A tryptophan, with its broad, flat indole ring, sits on one of the β-strands that make up this binding site. It belongs to a single-strand binding family protein from Eubacteriales, of which the sequence shown may be only one domain. The binder is a 93-residue miniprotein that meets it mainly through a β-sheet.

Target: MEITKKQEARVFGIKEAENRKNTIWANISTYEGKTQDGKSKYSSWNTNFVGGAYEKAKMLQEKDVIILTKAKIENTYDKEKEKLYVNLTVFDFEMKEIEAKDDE

Starting binder: QTLIEEALRIVRFAVRNYEKYRDNIMRFIDEDDNPTYIIIFLLRRDGRLYNVVAELTEEGGEYVYELEIYLIDDDGRISLVERESGRESAEDF

The structures and binding effects described here are plausible, but all are computed and none is measured. Each variant is made from, and compared with, the reference, meaning the best design so far.

## Variant 1: a shorter acid in a loop

With Glu31→Asp built into the binder, the target is predicted to find an essentially unchanged partner. Both side chains rest against target Lys6 and carry the same charge, so the contact appears indifferent to the loss of one methylene group. The starting design remains the reference.

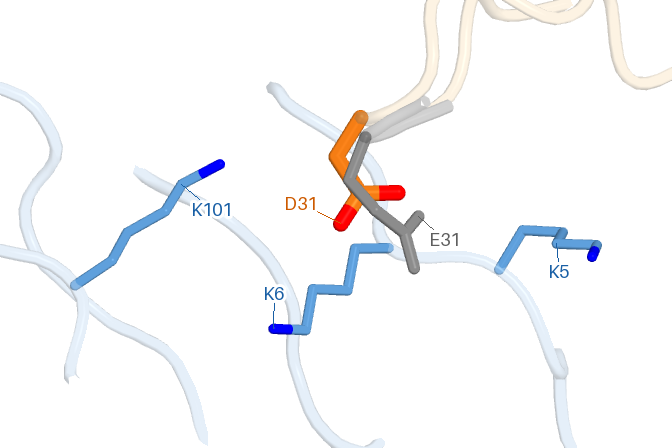
Glu31→Asp near target Lys5 and Lys6, with the old side chain gray, the new one orange and target residues blue. The close-ups each come from a single predicted structure, whose polar contacts are dashed; the text goes by what most predictions agree on, which may be fewer bonds.

## Variant 2: the first residue and the second strand

Gln1→Met, Thr36→Val and Arg45→Tyr are assessed together, and the computed verdict is a loss. Binder positions 1 and 45 have no lasting contact with the target in either form. Val36 leans on target Lys5, which threonine only grazes, while binder Glu55 loses its hydrogen bond to the backbone of that lysine. No single substitution can be blamed, and none is kept.

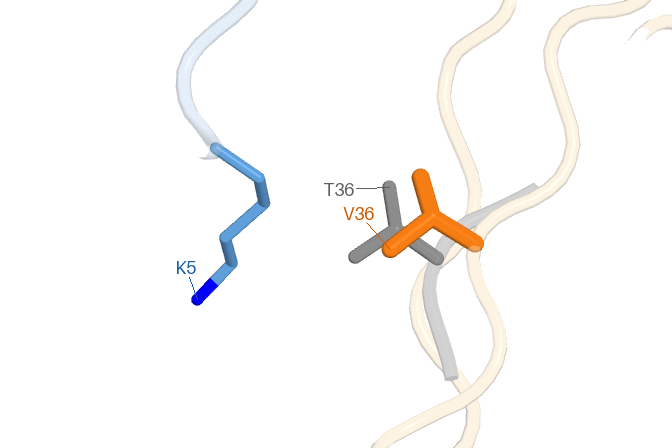
Thr36→Val beside target Lys5.

## Variant 3: an isomer at position 40

Ile40→Leu is expected to weaken binding greatly. Isoleucine, on the binder's second strand, touches target Ile73 and Val86. Leucine retains only Val86, and the hydrogen bond from binder Glu55 to the target Lys5 backbone disappears. Since the isomers are equally large, shape is the likely cause: a side chain branched at the β-carbon suits a strand and keeps its bulk near the backbone. Ile40 stays.

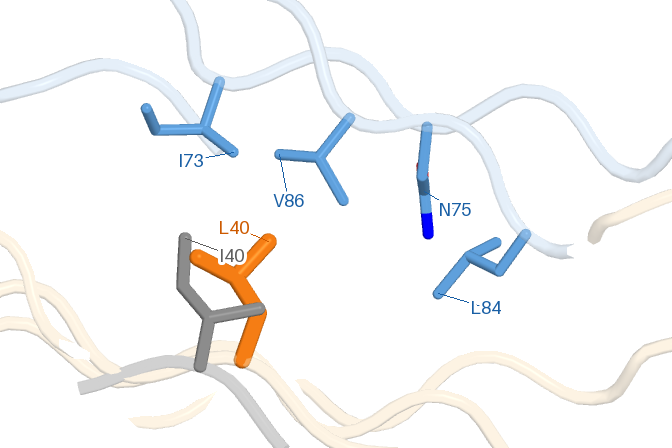
Ile40→Leu among target Ile73, Asn75, Leu84 and Val86.

## Variant 4: histidine against the indole

Predicted binding strength for the Met26→His variant is level with the reference. On the binder's first strand, histidine lies against target Trp45 just as methionine does, which suggests that the indole accepts a polar neighbor. The salt bridge between binder Arg22 and target Glu32 is lost at no evident net cost. The reference is unchanged.

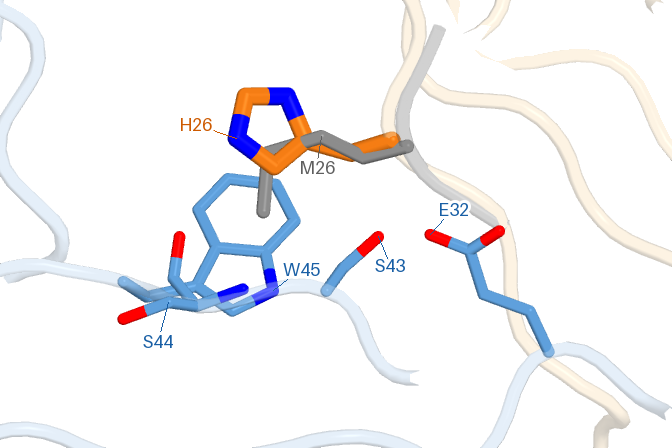
Met26→His with target Glu32, Ser43 and Trp45.

## Variant 5: a ring on the fifth strand

The model's reading of Ile78→Phe is a probable gain in affinity. Isoleucine reaches only target Thr76, whereas the phenyl ring spreads across Asn75, Thr76, Tyr77 and Leu84. Binder Leu42 also comes into contact with target Tyr77. The larger side chain presumably buries surface that isoleucine leaves open. This variant becomes the reference.

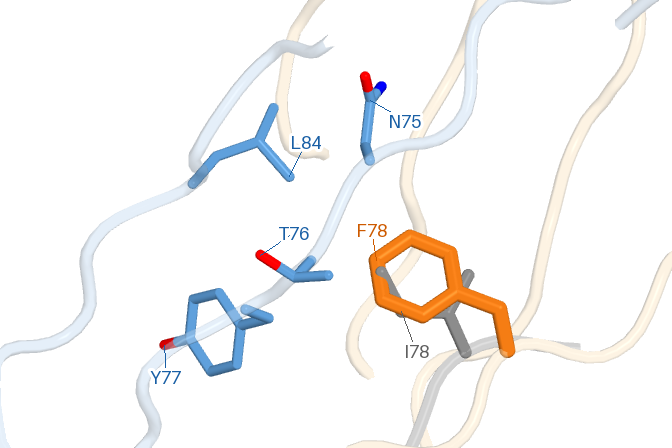
Ile78→Phe with target Asn75, Thr76, Tyr77 and Leu84.

## Variant 6: alanine on the third strand

If Val53→Ala is introduced, the target is expected to find the binder a looser partner. Valine spans target Met1 and Ile73, but alanine touches only Met1. Binder Ile38 and Glu55 also meet that methionine, and binder Glu19 forms a salt bridge with target Lys41, yet these additions apparently fail to replace the nonpolar contact with Ile73. Val53 is retained.

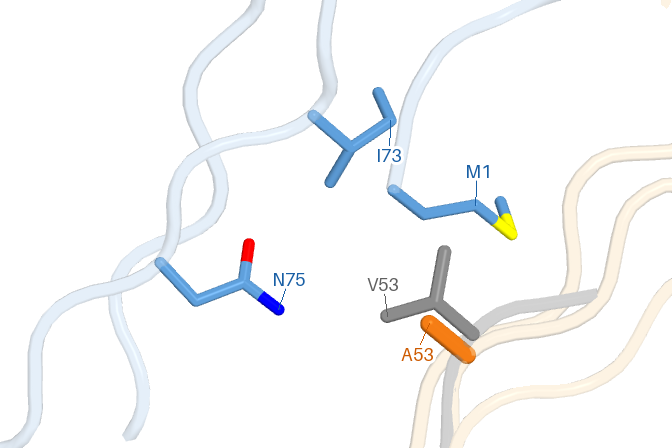
Val53→Ala near target Met1, Ile73 and Asn75.

## Variant 7: three nonpolar positions

For Phe28→Gly, Leu42→Tyr and Leu49→Ile together, the predicted verdict is a heavy loss. In the reference, Phe28 lies against target Lys5, Gln7 and Thr30, both leucines touch target Tyr77, and Leu42 also reaches Leu84. The variant cannot be placed reliably on the target, so its contacts are unknown. Glycine removes a ring and loosens a strand, while tyrosine may crowd its neighbors, but these effects cannot be separated. The set is discarded.

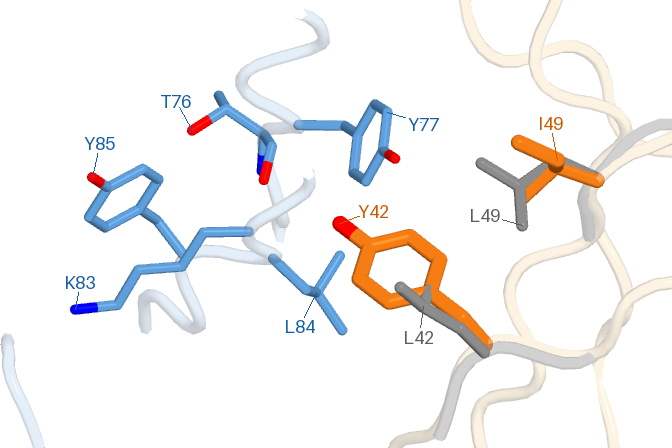
Leu42→Tyr and Leu49→Ile, laid onto the reference pose, near target Tyr77 and Leu84.

## Variant 8: a ring beside the target's first residue

The calculation suggests that Glu68→Phe weakens binding. Both side chains, on the binder's fourth strand, touch target Met1, so the ring acquires no new partner. Binder Glu55 gains contact with Met1, while the backbone of binder Arg27 loses a hydrogen bond to target Thr30. A slight shift of the whole binder is possible, but the local contacts do not explain the result. Glu68 stays.

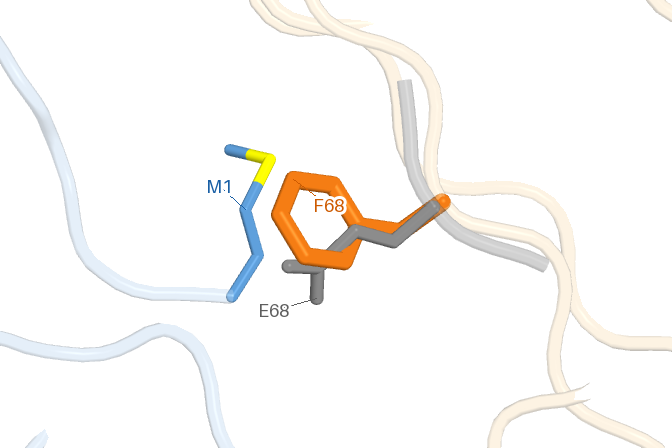
Glu68→Phe beside target Met1.

## Variant 9: the helix, a strand and the tail

With Lys20→Glu, Thr36→Val and Asp92→Ser, modelled binding strength is about that of the reference. Binder positions 20 and 92 make no steady contact before or after, and Val36 again settles against target Lys5. Contact with target Ile73 passes from binder Ile38 to Ile40, and binder Glu31 leaves target Lys6. Val36 thus accompanies both a loss and a neutral result, with no sign of benefit. Nothing is carried forward.

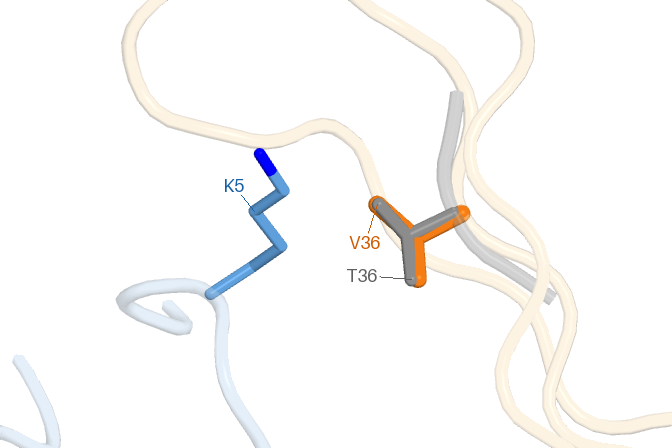
Thr36→Val next to target Lys5.

## Variant 10: substitutions on three strands

Met26→Leu, Leu49→Ile and Phe78→Ala read, in the prediction, as a large drop in affinity. Leu26 keeps target Trp45 but gives up Val86, which methionine touches in this reference, and Ile49 preserves the contact with target Tyr77. Ala78 loses the entire patch covered by the phenyl ring. Variant 5 makes that the leading suspect, although the other substitutions may contribute. The reference stands.

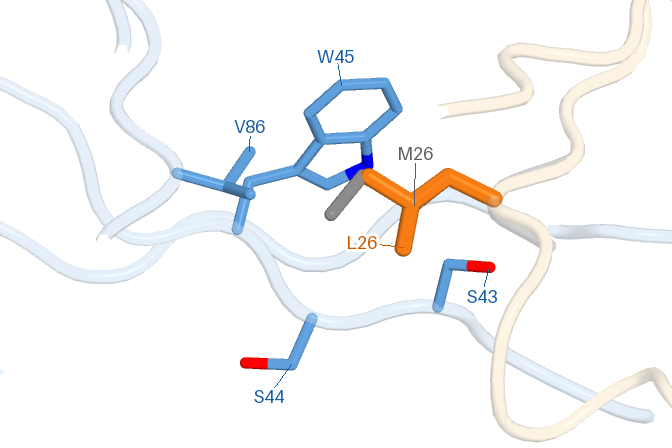
Met26→Leu with target Ser43, Trp45 and Val86.

## Variant 11: isoleucine on the third strand

Given Val53→Ile, the target is predicted to hold the binder about as tightly as before. Isoleucine preserves valine's contacts with target Met1 and Ile73, and binder Ile40 regains contact with Ile73, absent in this reference. Together with the alanine result, this suggests that position 53 needs to reach Ile73 but profits little from an extra carbon. Valine remains.

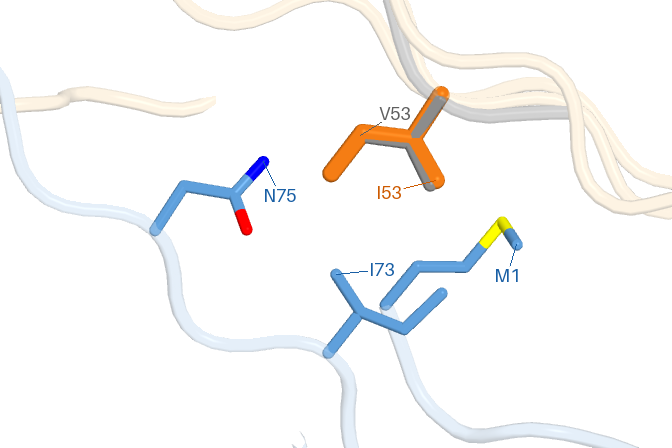
Val53→Ile near target Met1, Ile73 and Asn75.

## Variant 12: histidine, glutamate and proline

The computed verdict on Tyr18→His, Met26→Glu and Asp74→Pro is neutral. His18 lacks the tyrosine's hydrogen bond to target Glu32. Glu26 stays against target Trp45 and hydrogen-bonds to Ser43, but leaves Val86 and brings its negative charge close to Glu32. Pro74 keeps the hydrogen bond to target Lys79, which comes from the backbone.

Elsewhere, binder Phe28 moves from target Lys5 to Trp45, and binder Asp30 and Glu31 part from target Lys5 and Lys6. Gains and losses may cancel, and the set is not adopted.

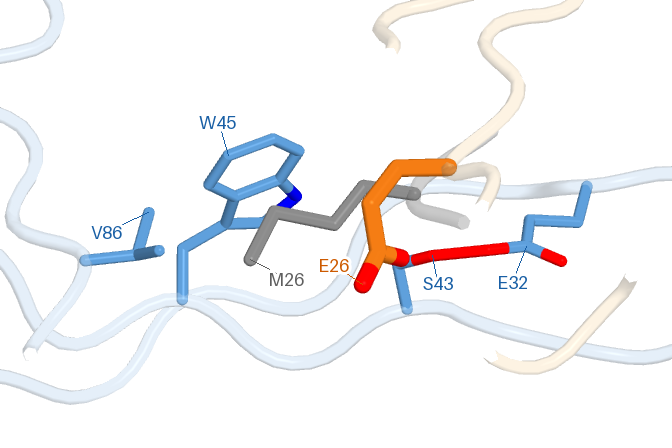
Met26→Glu among target Glu32, Ser43, Trp45 and Val86.

## Variant 13: an amide on the first strand

Arg27→Asn is expected to leave binding much as it is. The backbone at this binder position hydrogen-bonds to target Thr30 and Ser43 with either residue. Arginine also bonds to the backbone of target Glu32, and asparagine makes its own hydrogen bond to that glutamate, so the positive charge seems dispensable. The reference keeps Arg27.

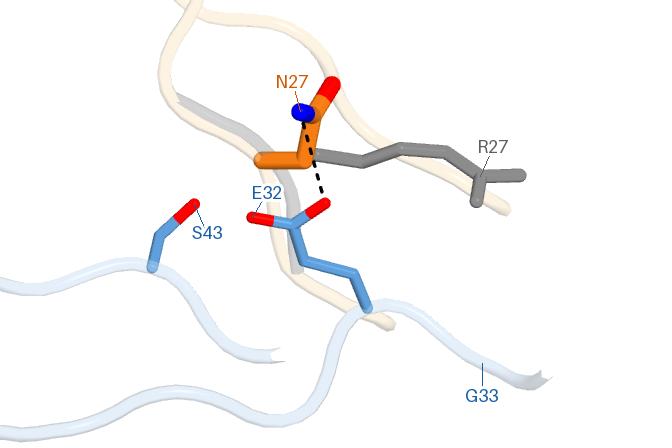
Arg27→Asn with target Glu32, Gly33 and Ser43.

## Variant 14: facing the target's N-terminus

Predicted binding strength for the variant carrying Val53→Met, Glu55→Thr and Glu68→Tyr is below that of the reference. Glu55 normally lies against target Ile3 and Thr4 and hydrogen-bonds to the Thr4 side chain and the backbone of Thr4 and Lys5. The shorter threonine does none of this, and Met53 loses target Ile73. All three new side chains touch only target Met1.

The missing hydrogen bonds are a plausible cause, but losing Ile73 and placing a ring at position 68 have each accompanied a decline already. None is kept.

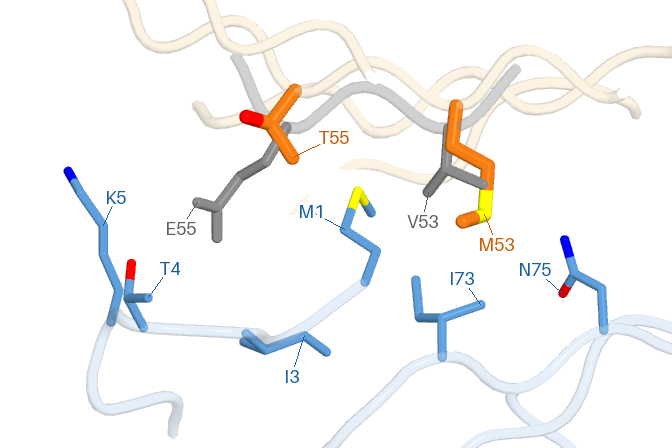
Glu55→Thr and Val53→Met with target Met1, Ile3, Thr4, Lys5 and Ile73.

## Variant 15: two leucines and a threonine

Taken together, Val15→Leu, Glu31→Leu and Ile40→Thr read as a probable rise in predicted affinity. Helix position 15 has no steady target contact in either form. Leu31 still rests against target Lys6 and now forms a backbone-to-backbone hydrogen bond with it. Thr40 keeps isoleucine's β-branch and its contact with target Val86, while adding a hydrogen bond to target Asn75.

Binder Phe28 gains target Trp45, though binder Asp30 and Phe78 lose target Lys5 and Leu84, respectively. The new hydrogen bonds may explain the gain, but credit belongs to the group, which is carried into the new reference.

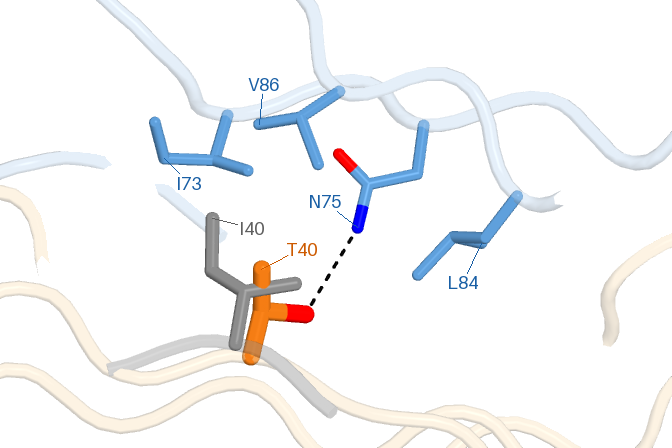
Ile40→Thr among target Ile73, Asn75, Leu84 and Val86.

## Variant 16: lysine on the second strand

If Leu42→Lys is engineered into the binder, the target is predicted to find it a far looser partner. Leucine fits against target Tyr77 and Leu84, whereas the lysine variant yields no dependable bound arrangement. A charged amine would probably be costly to bury between these largely nonpolar side chains. Leu42 stays.

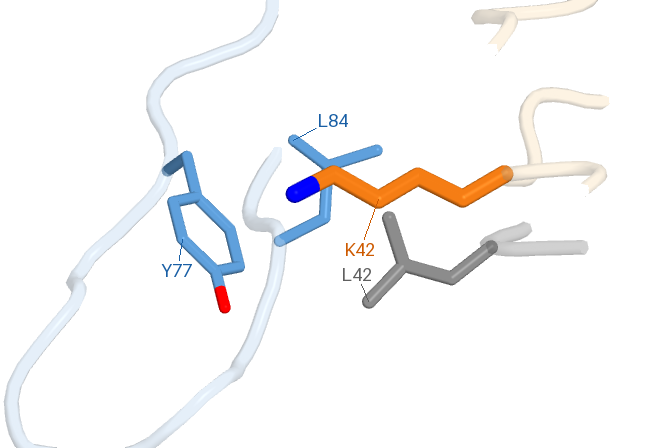
Leu42→Lys beside target Tyr77 and Leu84.

## Variant 17: an amide on the fourth strand

For Glu66→Gln, the modelled verdict is no real change. Glutamate only brushes target Met1 and Thr4, while glutamine rests on Met1 and hydrogen-bonds to the backbone of target Glu2. Such a bond at an exposed chain end may do little more than replace one to water. The substitution is not retained.

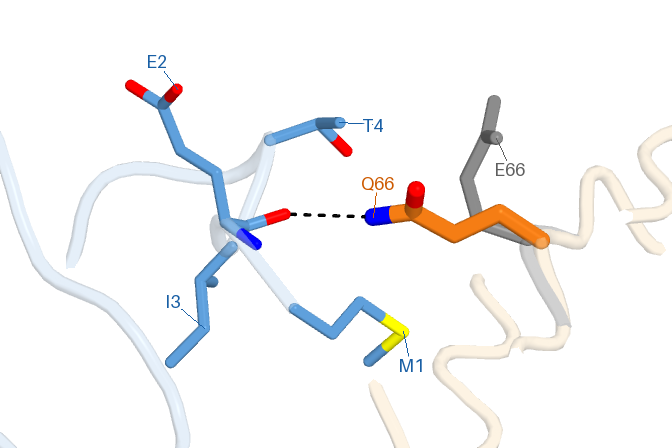
Glu66→Gln with target Met1, Glu2, Ile3 and Thr4.

## Variant 18: across the first three strands

Ile29→Met, Phe41→Ile and Glu59→Ser are together expected to weaken binding. In the reference, Ile29 lies against target Tyr31 and Glu32, and its backbone pairs with that of Tyr31. Methionine merely skims the tyrosine. Ile41 loses a marginal contact with target Leu84, and Ser59 cannot form the glutamate's salt bridge to target Lys5.

The backbone hydrogen bond between binder Leu31 and target Lys6 also goes, as does the contact of binder Phe28 with target Trp45. This edge of the interface seems to loosen, though no one cause is isolated. The reference holds.

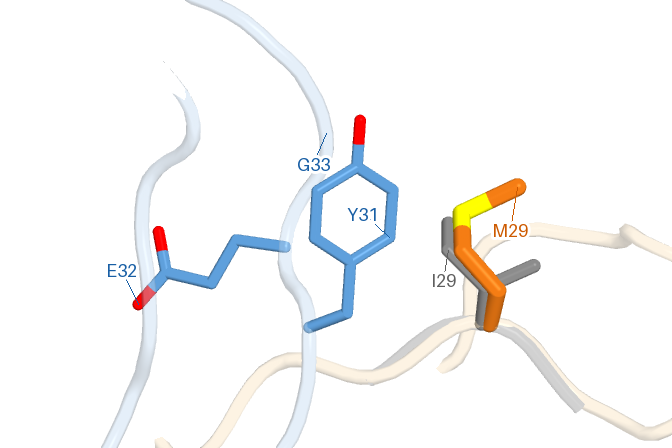
Ile29→Met with target Tyr31, Glu32 and Gly33.

## Variant 19: position 19 with positions 31 and 40

With Glu19→Asp, Leu31→Glu and Thr40→Ile, computed binding strength is lower than for the reference. The shorter Asp19 loses the salt bridge to target Lys41. Glu31 forms a salt bridge with target Lys6 but gives up the backbone hydrogen bond. Ile40 touches target Trp45, Ile73 and Val86 but cannot hydrogen-bond to Asn75. Binder Ile29 also loses its pairing with target Tyr31.

Two of these substitutions reverse those of variant 15, which supports their value, although the change at position 19 prevents a clean test. The set is not adopted.

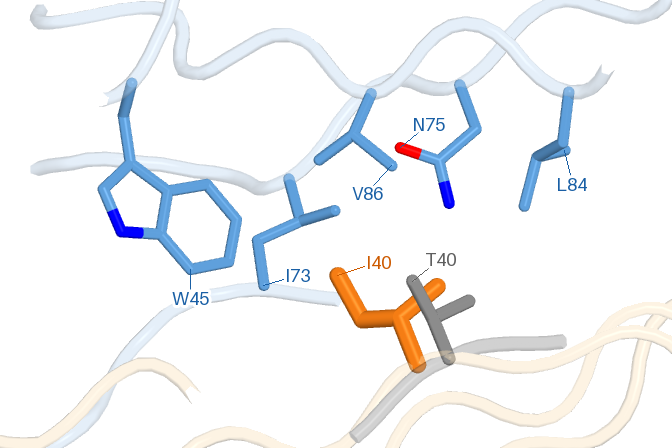
Thr40→Ile among target Trp45, Ile73, Asn75, Leu84 and Val86.

## The resulting design

The best design is variant 15, which differs from the start by Val15→Leu, Glu31→Leu, Ile40→Thr and Ile78→Phe. It is predicted to bind far better than the starting design, and its interface is modelled with confidence.

Final binder: QTLIEEALRIVRFALRNYEKYRDNIMRFIDLDDNPTYIITFLLRRDGRLYNVVAELTEEGGEYVYELEIYLIDDDGRFSLVERESGRESAEDF

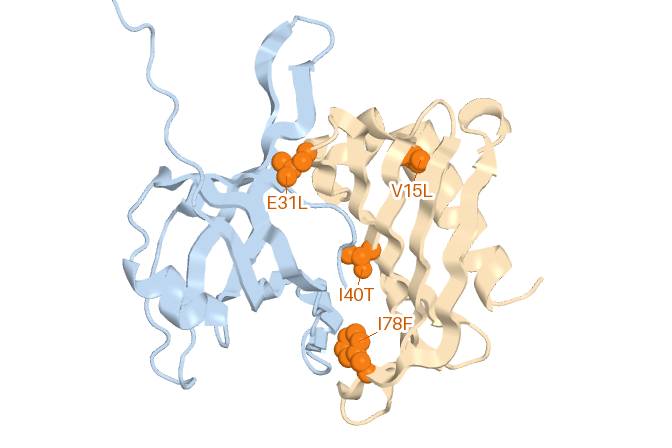
The final complex, with the target pale blue, the binder pale orange and side chains that differ from the start shown as orange spheres.

## What the target asks of a binder

The predictions favor nonpolar cover around target Tyr77, with an aromatic ring at binder position 78 and leucine at 42, accompanied by Leu49 and Ile72. Positions 78 and 42 have direct support from single substitutions. So does position 53, where valine or isoleucine reaches target Ile73. Position 40 appears to prefer a β-branched residue, with threonine offering a hydrogen bond to target Asn75.

Along the binder's first strand and the following loop, the favored design pairs backbone with backbone through Ile29 and Leu31, and sets Phe28 against target Trp45 and its neighbors. Glu55 hydrogen-bonds to the target's N-terminal segment, while Glu19 and Glu59 pair with target Lys41 and Lys5. The evidence for these residues comes from combined substitutions and is less certain.

Binder positions 26, 27 and 66 tolerate the polar replacements tried, without predicted gain. The predictions disfavor lysine at 42, leucine at 40, alanine at 53 and an aromatic ring at 68, as well as combinations that strip the ring from position 28 or 78.